A tryptophan set in a β-strand, among residues otherwise drawn from helices and loops, marks the binding site on this SRPBCC family protein from Chitinolyticbacter. The binder is a nanobody. All structures here are modeled, and the effects on binding are estimates that no experiment has tested.

Target sequence: MTTEAQQSDRIERSIVINASRDKVWRSLTHAETFGTWFGAELAGQVFEPGRRVRGRIAICGFEHVFFDVVVDRIEPQQRFSFHWHPYPVDPKVDYTLEQPTRVEFTLADAPDSATLLKVVESGFDGVPPHRRFEAFRMNNQGWQAQLLNISNYAQQQ

Starting nanobody: QVQLQESGGGLVQAGGSLRLSCAASGTGSGDGFMGWYRQAPGKEREFVATISRLGITYYADSVKGRFTISRDNAKNTVYLQMNSLKPEDTAVYYCAVFYFALGTVSYWGQGTQVTVSS

Structure prediction before any mutation:
Amino acid sequence: MTTEAQQSDRIERSIVINASRDKVWRSLTHAETFGTWFGAELAGQVFEPGRRVRGRIAICGFEHVFFDVVVDRIEPQQRFSFHWHPYPVDPKVDYTLEQPTRVEFTLADAPDSATLLKVVESGFDGVPPHRRFEAFRMNNQGWQAQLLNISNYAQQQ
Amino acid sequence: QVQLQESGGGLVQAGGSLRLSCAASGTGSGDGFMGWYRQAPGKEREFVATISRLGITYYADSVKGRFTISRDNAKNTVYLQMNSLKPEDTAVYYCAVFYFALGTVSYWGQGTQVTVSS
């Protein structure tokens, strides 16, 4: 009830990463590095405000699906955000015609020189009703798994 | 954390059949794609088949027409029916869970051996 209502338009996940704010920031904002832990082919790409960044998803069997974002904000070591379309699995659909969701990463200090990383994806009210529920379910679990991936990556760099 | 338990592997003659099962547990295990990968000795792990929560299936070309993936959401279990087995199907078969568009395979099972004798 109240939990579903609070999460109907947005997903929020966080993790404490045993790595410096600088290491976490570089893992987020260097496009090829982002693609390594995220699972997208982003070599040669650059994240800049307003730029579209596109790369094939690395999961075998889904090479027709792309990580495809428009970068929103880059505030050094504080905030990185972009817009995209969640769960874009149908190759016959032009998802750029839909309202995007917004993904925002924020960093804060945590004890012992660790970093608190939070991700918020919002705007699910704008996703077409016939696919909204599955897009939300997929990304809700996906962000939890991805925060573990970036944590493992950043701690080893 | 998602945990995956495979079963159903074994030794079978060429042309025979086996059915693999993988029971998933843990928060969110039912929300993602479930699938099967395999790894033969000395080779890289390769894709076999996946199925979405809604029953949409994808197959590697090498198994298409011979293998069928299915899913029981109530039991949170994925199955792989393997027919017309060939010696080249010999491998460890791994159950996998992943959340599409947000990365690579998120959770792996321990694997179950399938051996196809000529």

Numbering runs sequentially along each chain, without an antibody scheme. At the start, the binder's CDR3 lays F98, Y99, F100 and L102 against a largely nonpolar target surface that includes F38, I59, F62, W84 and M138. Binder D31 and R53 form salt bridges with target R137 and E134, respectively. Each trial modifies the parent sequence, meaning the best design so far.

Trial 1. Following R53N, the binder is predicted to bind more weakly. In CDR2, the arginine pairs with target E134 and packs against R137 despite their like charges. Asparagine offers only a hydrogen bond to E134, and binder L102 also loses target F38 and W84. The salt bridge and long side chain seem worth the nearby repulsion.

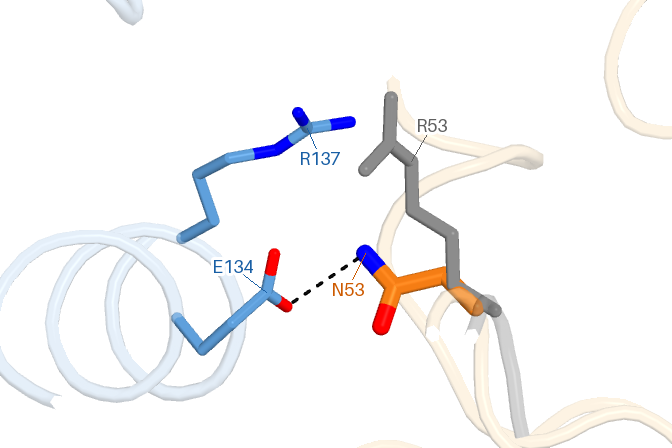
R53N near target E134 and R137, with the old side chain in gray, the new one in orange and target residues in blue. These views use one predicted model apiece and draw its polar contacts as dashes; the text counts only contacts that most of the models share.

Trial 2. Following Y99I+L102M, the modeled complex is less stable. In CDR3, the tyrosine covers target M138, Q141 and G142, whereas isoleucine only grazes Q141. Methionine keeps the leucine's contacts with F38 and W84 and its backbone hydrogen bond to Q146, but trades N139, G142 and W143 for I57. Both substitutions give up helix contacts, and this trial cannot separate their effects.

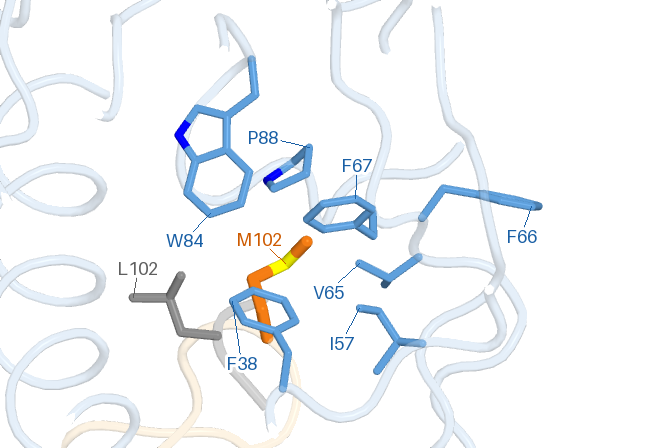
L102M among target residues including F38, I57 and W84.

Trial 3. Grafting T27I onto the parent sequence loosens its predicted grip. The CDR1 threonine only brushes target Q141. The variant has no reliably modeled pose, so contacts cannot explain the result.

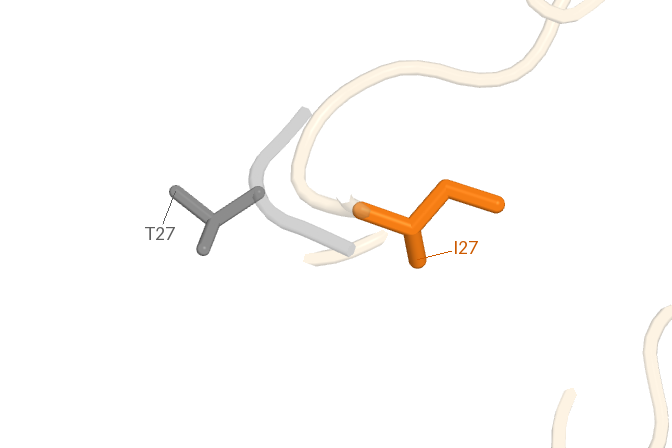
T27I, with no target residue close enough to draw.

Trial 4. Modeling suggests that, upon G28N, the binder loses affinity. Asparagine rests against target Q141, which the glycine scarcely reaches. Added contact does not account for a loss; CDR1 may need glycine's backbone freedom here.

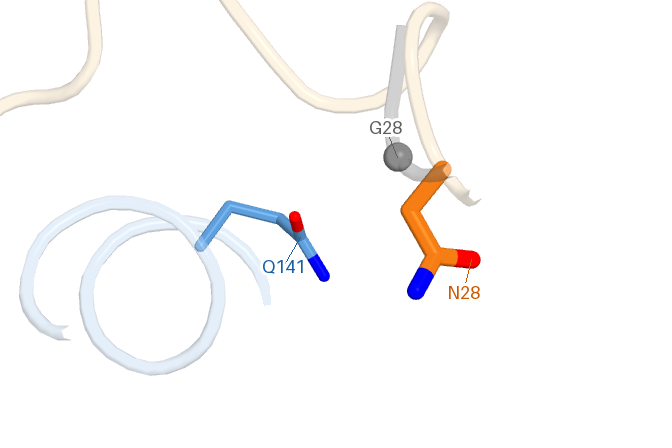
G28N beside target Q141.

Trial 5. G103Q versus the parent sequence: weaker in the model. This CDR3 glycine lies lightly against target F38, G39, I59 and Q146. Glutamine packs against F38, G39 and I57, while binder L102 loses F38 and W84. The new side chain may displace its neighbor.

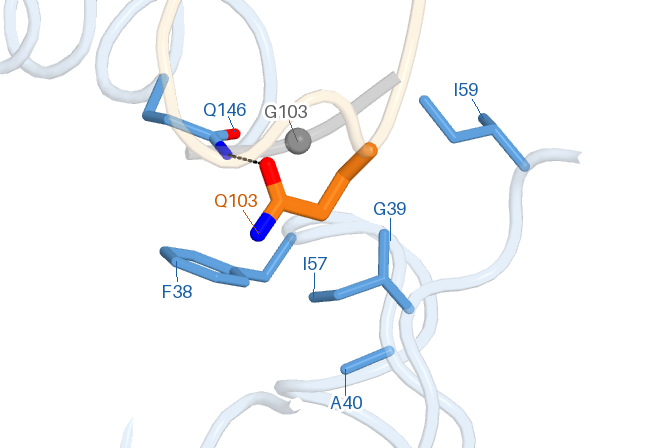
G103Q near target F38, G39, I57 and I59.

Trial 6. Following Y99I alone, the binder is expected to bind more weakly. Isoleucine keeps target Q141 but gives up M138 and G142. Binder F33 loses M138 too, although I56 picks up target D90. A broad ring probably covers this helix face better than a short, branched side chain, and this substitution could account for the direction of trial 2.

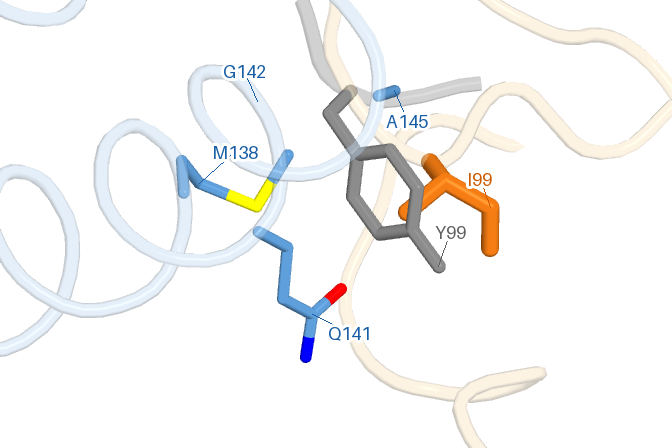
Y99I against target M138, Q141 and G142.

Trial 7. Following A101N, the complex is predicted to be more stable. The CDR3 alanine makes only glancing contacts. Asparagine packs against target W84, N139 and G142 and hydrogen-bonds to the N139 backbone, while its own backbone bonds to Q146. Binder L102 leaves F38 and W84 for A145, and binder G103 gains a backbone hydrogen bond with target I59. A compact amide appears to anchor the loop in a new arrangement. A101N joins the parent sequence.

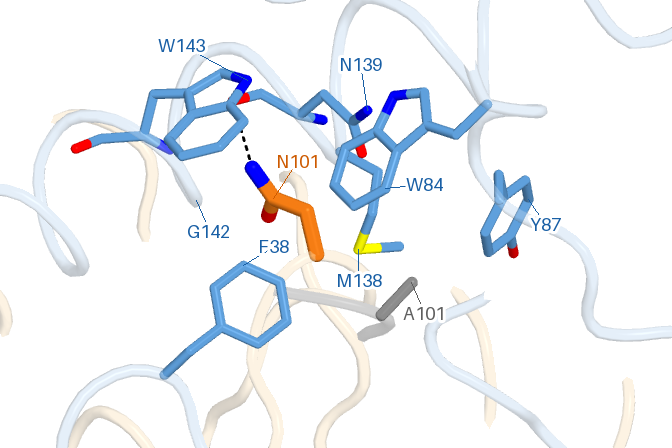
A101N among target W84, N139, G142 and their neighbors.

Trial 8. Grafting N101F onto the parent sequence loosens its modeled grip. The asparagine's hydrogen bonds vanish, and the ring settles instead against target F62, V65 and V89. Binder F100 leaves F62, Y87 and V89 for F38 and N139. Phenylalanine seems to fit poorly in the asparagine's place, forcing the loop to rearrange.

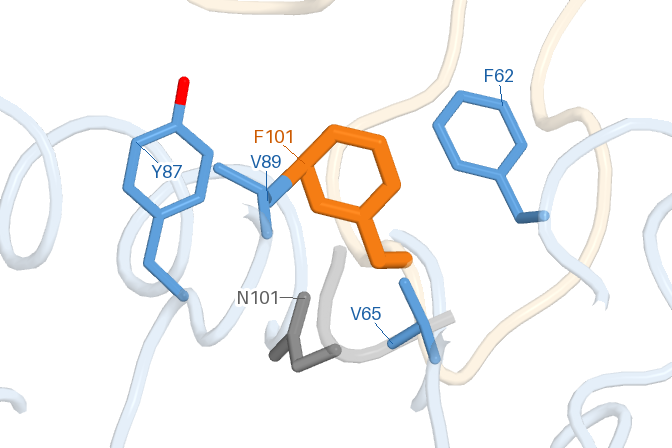
N101F near target F62, V65, Y87 and V89, with the old binder laid onto the new pose.

Trial 9. Modeling suggests that, upon L54E, the binder gains affinity. The CDR2 leucine packs only against target E134. Glutamate keeps that contact and reaches target Y87, packing against it and forming a hydrogen bond. Binder Y58 also gains a hydrogen bond to the target's V89 backbone, and F100 meets P88. These gains apparently outweigh the like charge of E134, perhaps helped by the positive binder R53 next door. L54E is carried forward.

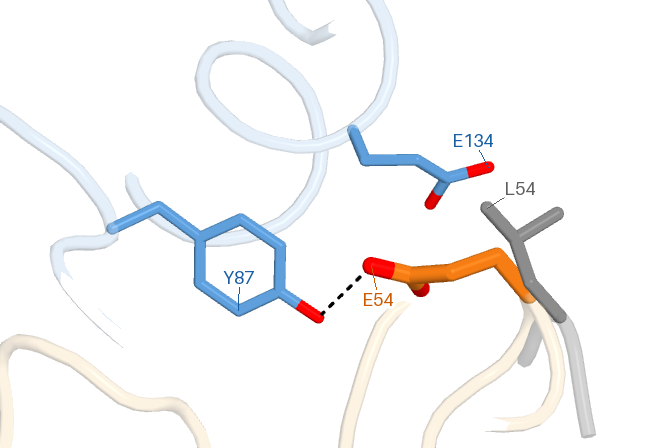
L54E beside target Y87 and E134.

Trial 10. G103F versus the parent sequence: predicted to be weaker. The glycine now makes backbone hydrogen bonds with target F38 and I59, and phenylalanine replaces them with packing against F38, G39 and I57. Since polar and aromatic side chains both fare worse here, the likely requirement is a close backbone approach.

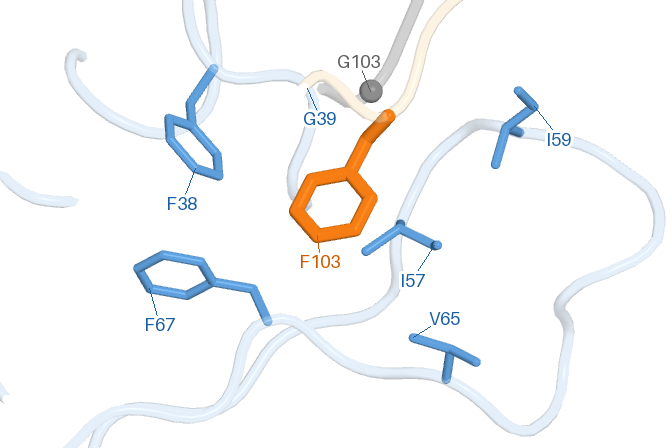
G103F near target F38, G39, I57 and I59.

Trial 11. Following F98A+F100L, the binder is predicted to bind more strongly. Alanine at 98 withdraws to light contact with target I59 and F62. Leucine at 100 keeps F62, Y87 and M138 but releases V65, P88 and V89. Binder Y58 gains a hydrogen bond to target H64, while F33 loses Y87. Removing bulk may ease crowding around F62, though neither substitution can be credited alone. Both enter the parent sequence.

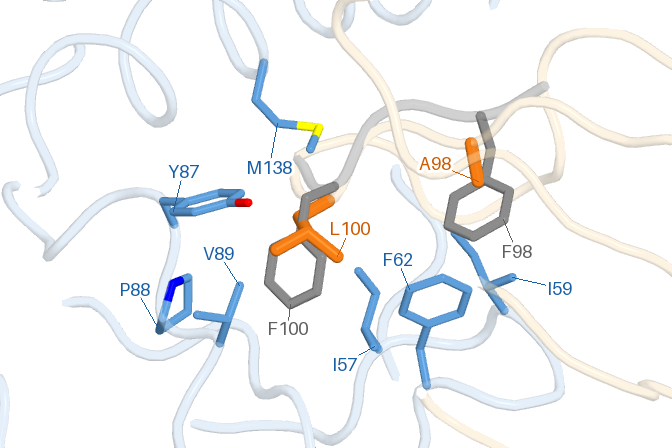
F98A+F100L around target I59, F62, Y87 and M138.

Trial 12. Following E54M, the modeled complex is far less stable. Methionine retains only target E134, losing both the packing and the hydrogen bond with Y87. Binder D31 also loses its hydrogen bond to Q141, and binder Y37 and I56 lose target C60 and V89. Removing the like charge evidently does not make up for these losses, which suggests that the Y87 bond helps position the wider interface.

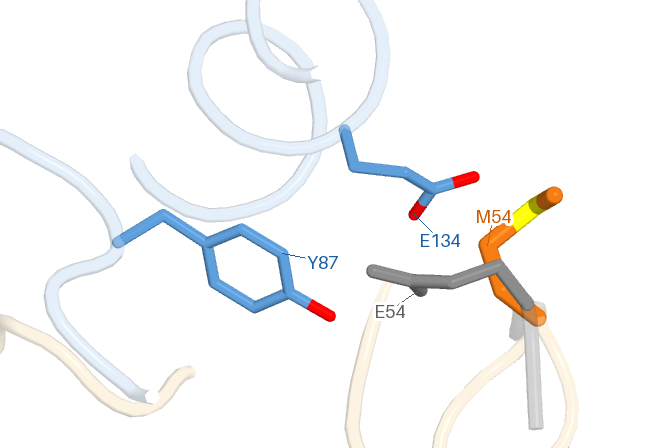
E54M beside target Y87 and E134.

Trial 13. Grafting L102A onto the parent sequence improves its predicted grip. Leucine at this stage lies against target A145 and Q146, and alanine keeps only Q146. Contacts alone do not explain the gain. With N101 occupying the space by W84, the leucine may have become surplus bulk. L102A is retained.

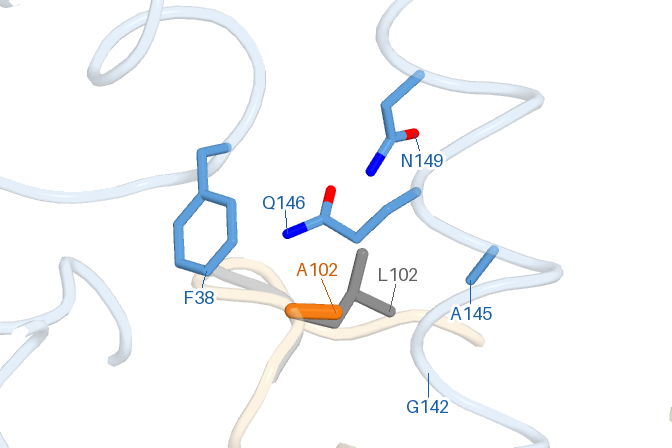
L102A near target A145 and Q146.

Trial 14. Modeling suggests that, upon E54L+N101A, the binder loses a great deal of affinity. Both positions revert to their starting residues. Leucine loses target Y87. Alanine still sits against N139 and G142 and keeps the backbone bond to Q146, but loses W84 and the hydrogen bond to N139. Their shares cannot be separated here, but the result agrees with the earlier single substitutions favoring these polar side chains.

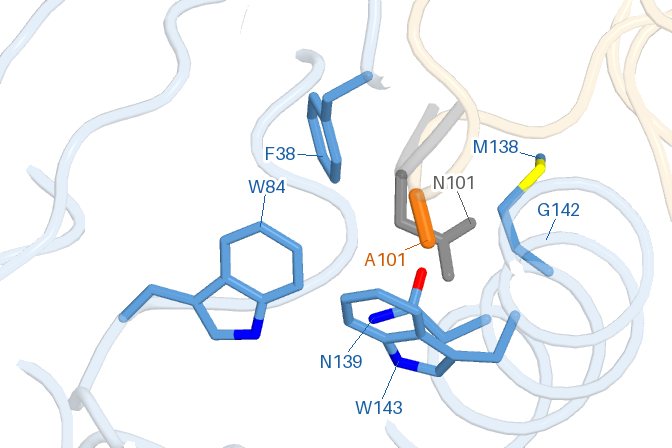
N101A among target W84, N139, G142 and W143.

Trial 15. S106F versus the parent sequence: computed to be weaker. The serine, late in CDR3, just reaches target A145, while phenylalanine packs against A145 and L148. The extra nonpolar contact leaves the loss unexplained.

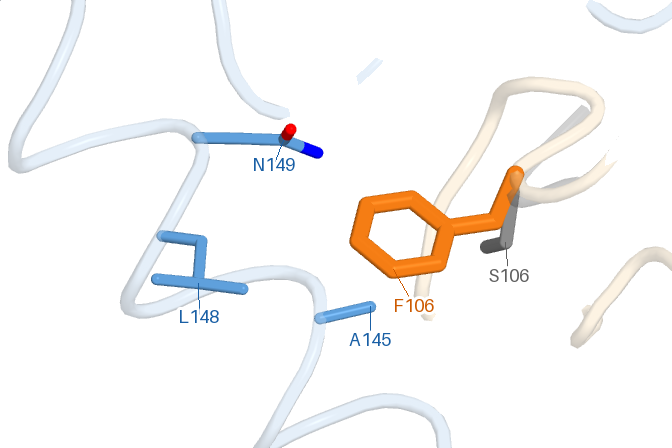
S106F near target A145, L148 and N149.

Trial 16. Following A98M, the binder is predicted to bind about as strongly as before. Methionine restores packing against target I59 and F62, which alanine only skims. The position seems to tolerate a flexible side chain without benefiting from it, and the parent sequence keeps alanine.

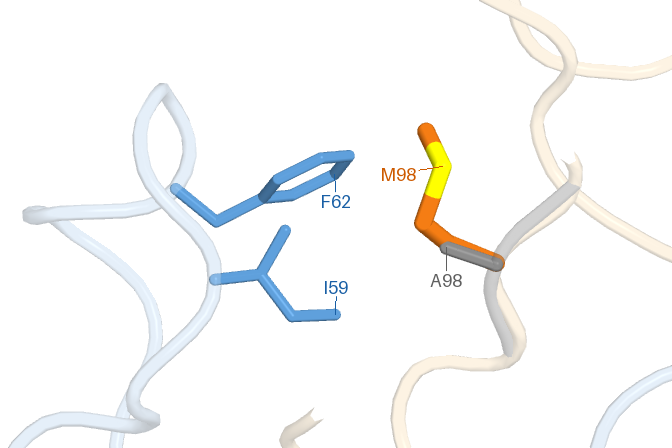
A98M against target I59 and F62.

The best design comes from trial 13 and carries L54E+F98A+F100L+A101N+L102A. Its interface is modeled with confidence, and it is predicted to bind far better than the starting nanobody.

Final sequence: QVQLQESGGGLVQAGGSLRLSCAASGTGSGDGFMGWYRQAPGKEREFVATISREGITYYADSVKGRFTISRDNAKNTVYLQMNSLKPEDTAVYYCAVAYLNAGTVSYWGQGTQVTVSS

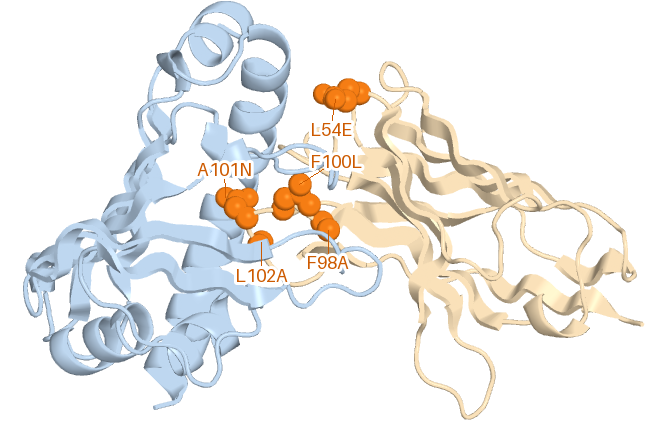
The whole final complex, with the target in pale blue, the binder in pale orange and side chains that differ from the start as orange spheres.

For this target, the predictions favor well-placed hydrogen bonds within a nonpolar interface. Binder position 101 suits a compact amide that fits beside target W84 and bonds to the N139 backbone. Position 54 suits a glutamate reaching target Y87, and position 53 an arginine paired with E134. Tyrosine at 99 covers the helix at M138, Q141 and G142, while glycine at 103 lets the backbone bond with target F38, A58 and I59. Binder D31, paired with target R137, and Y58, bonded to H64 and V89, also contribute contacts, though neither is varied here.

Around these anchors, the models favor modest size: alanine at 102 once N101 is present, and leucine at 100 together with alanine or methionine at 98. They argue against nonpolar replacements at 54 or 101, trading the ring at 99 for isoleucine, shortening R53, and adding bulk at 28, 103 or 106, even where it creates new contacts.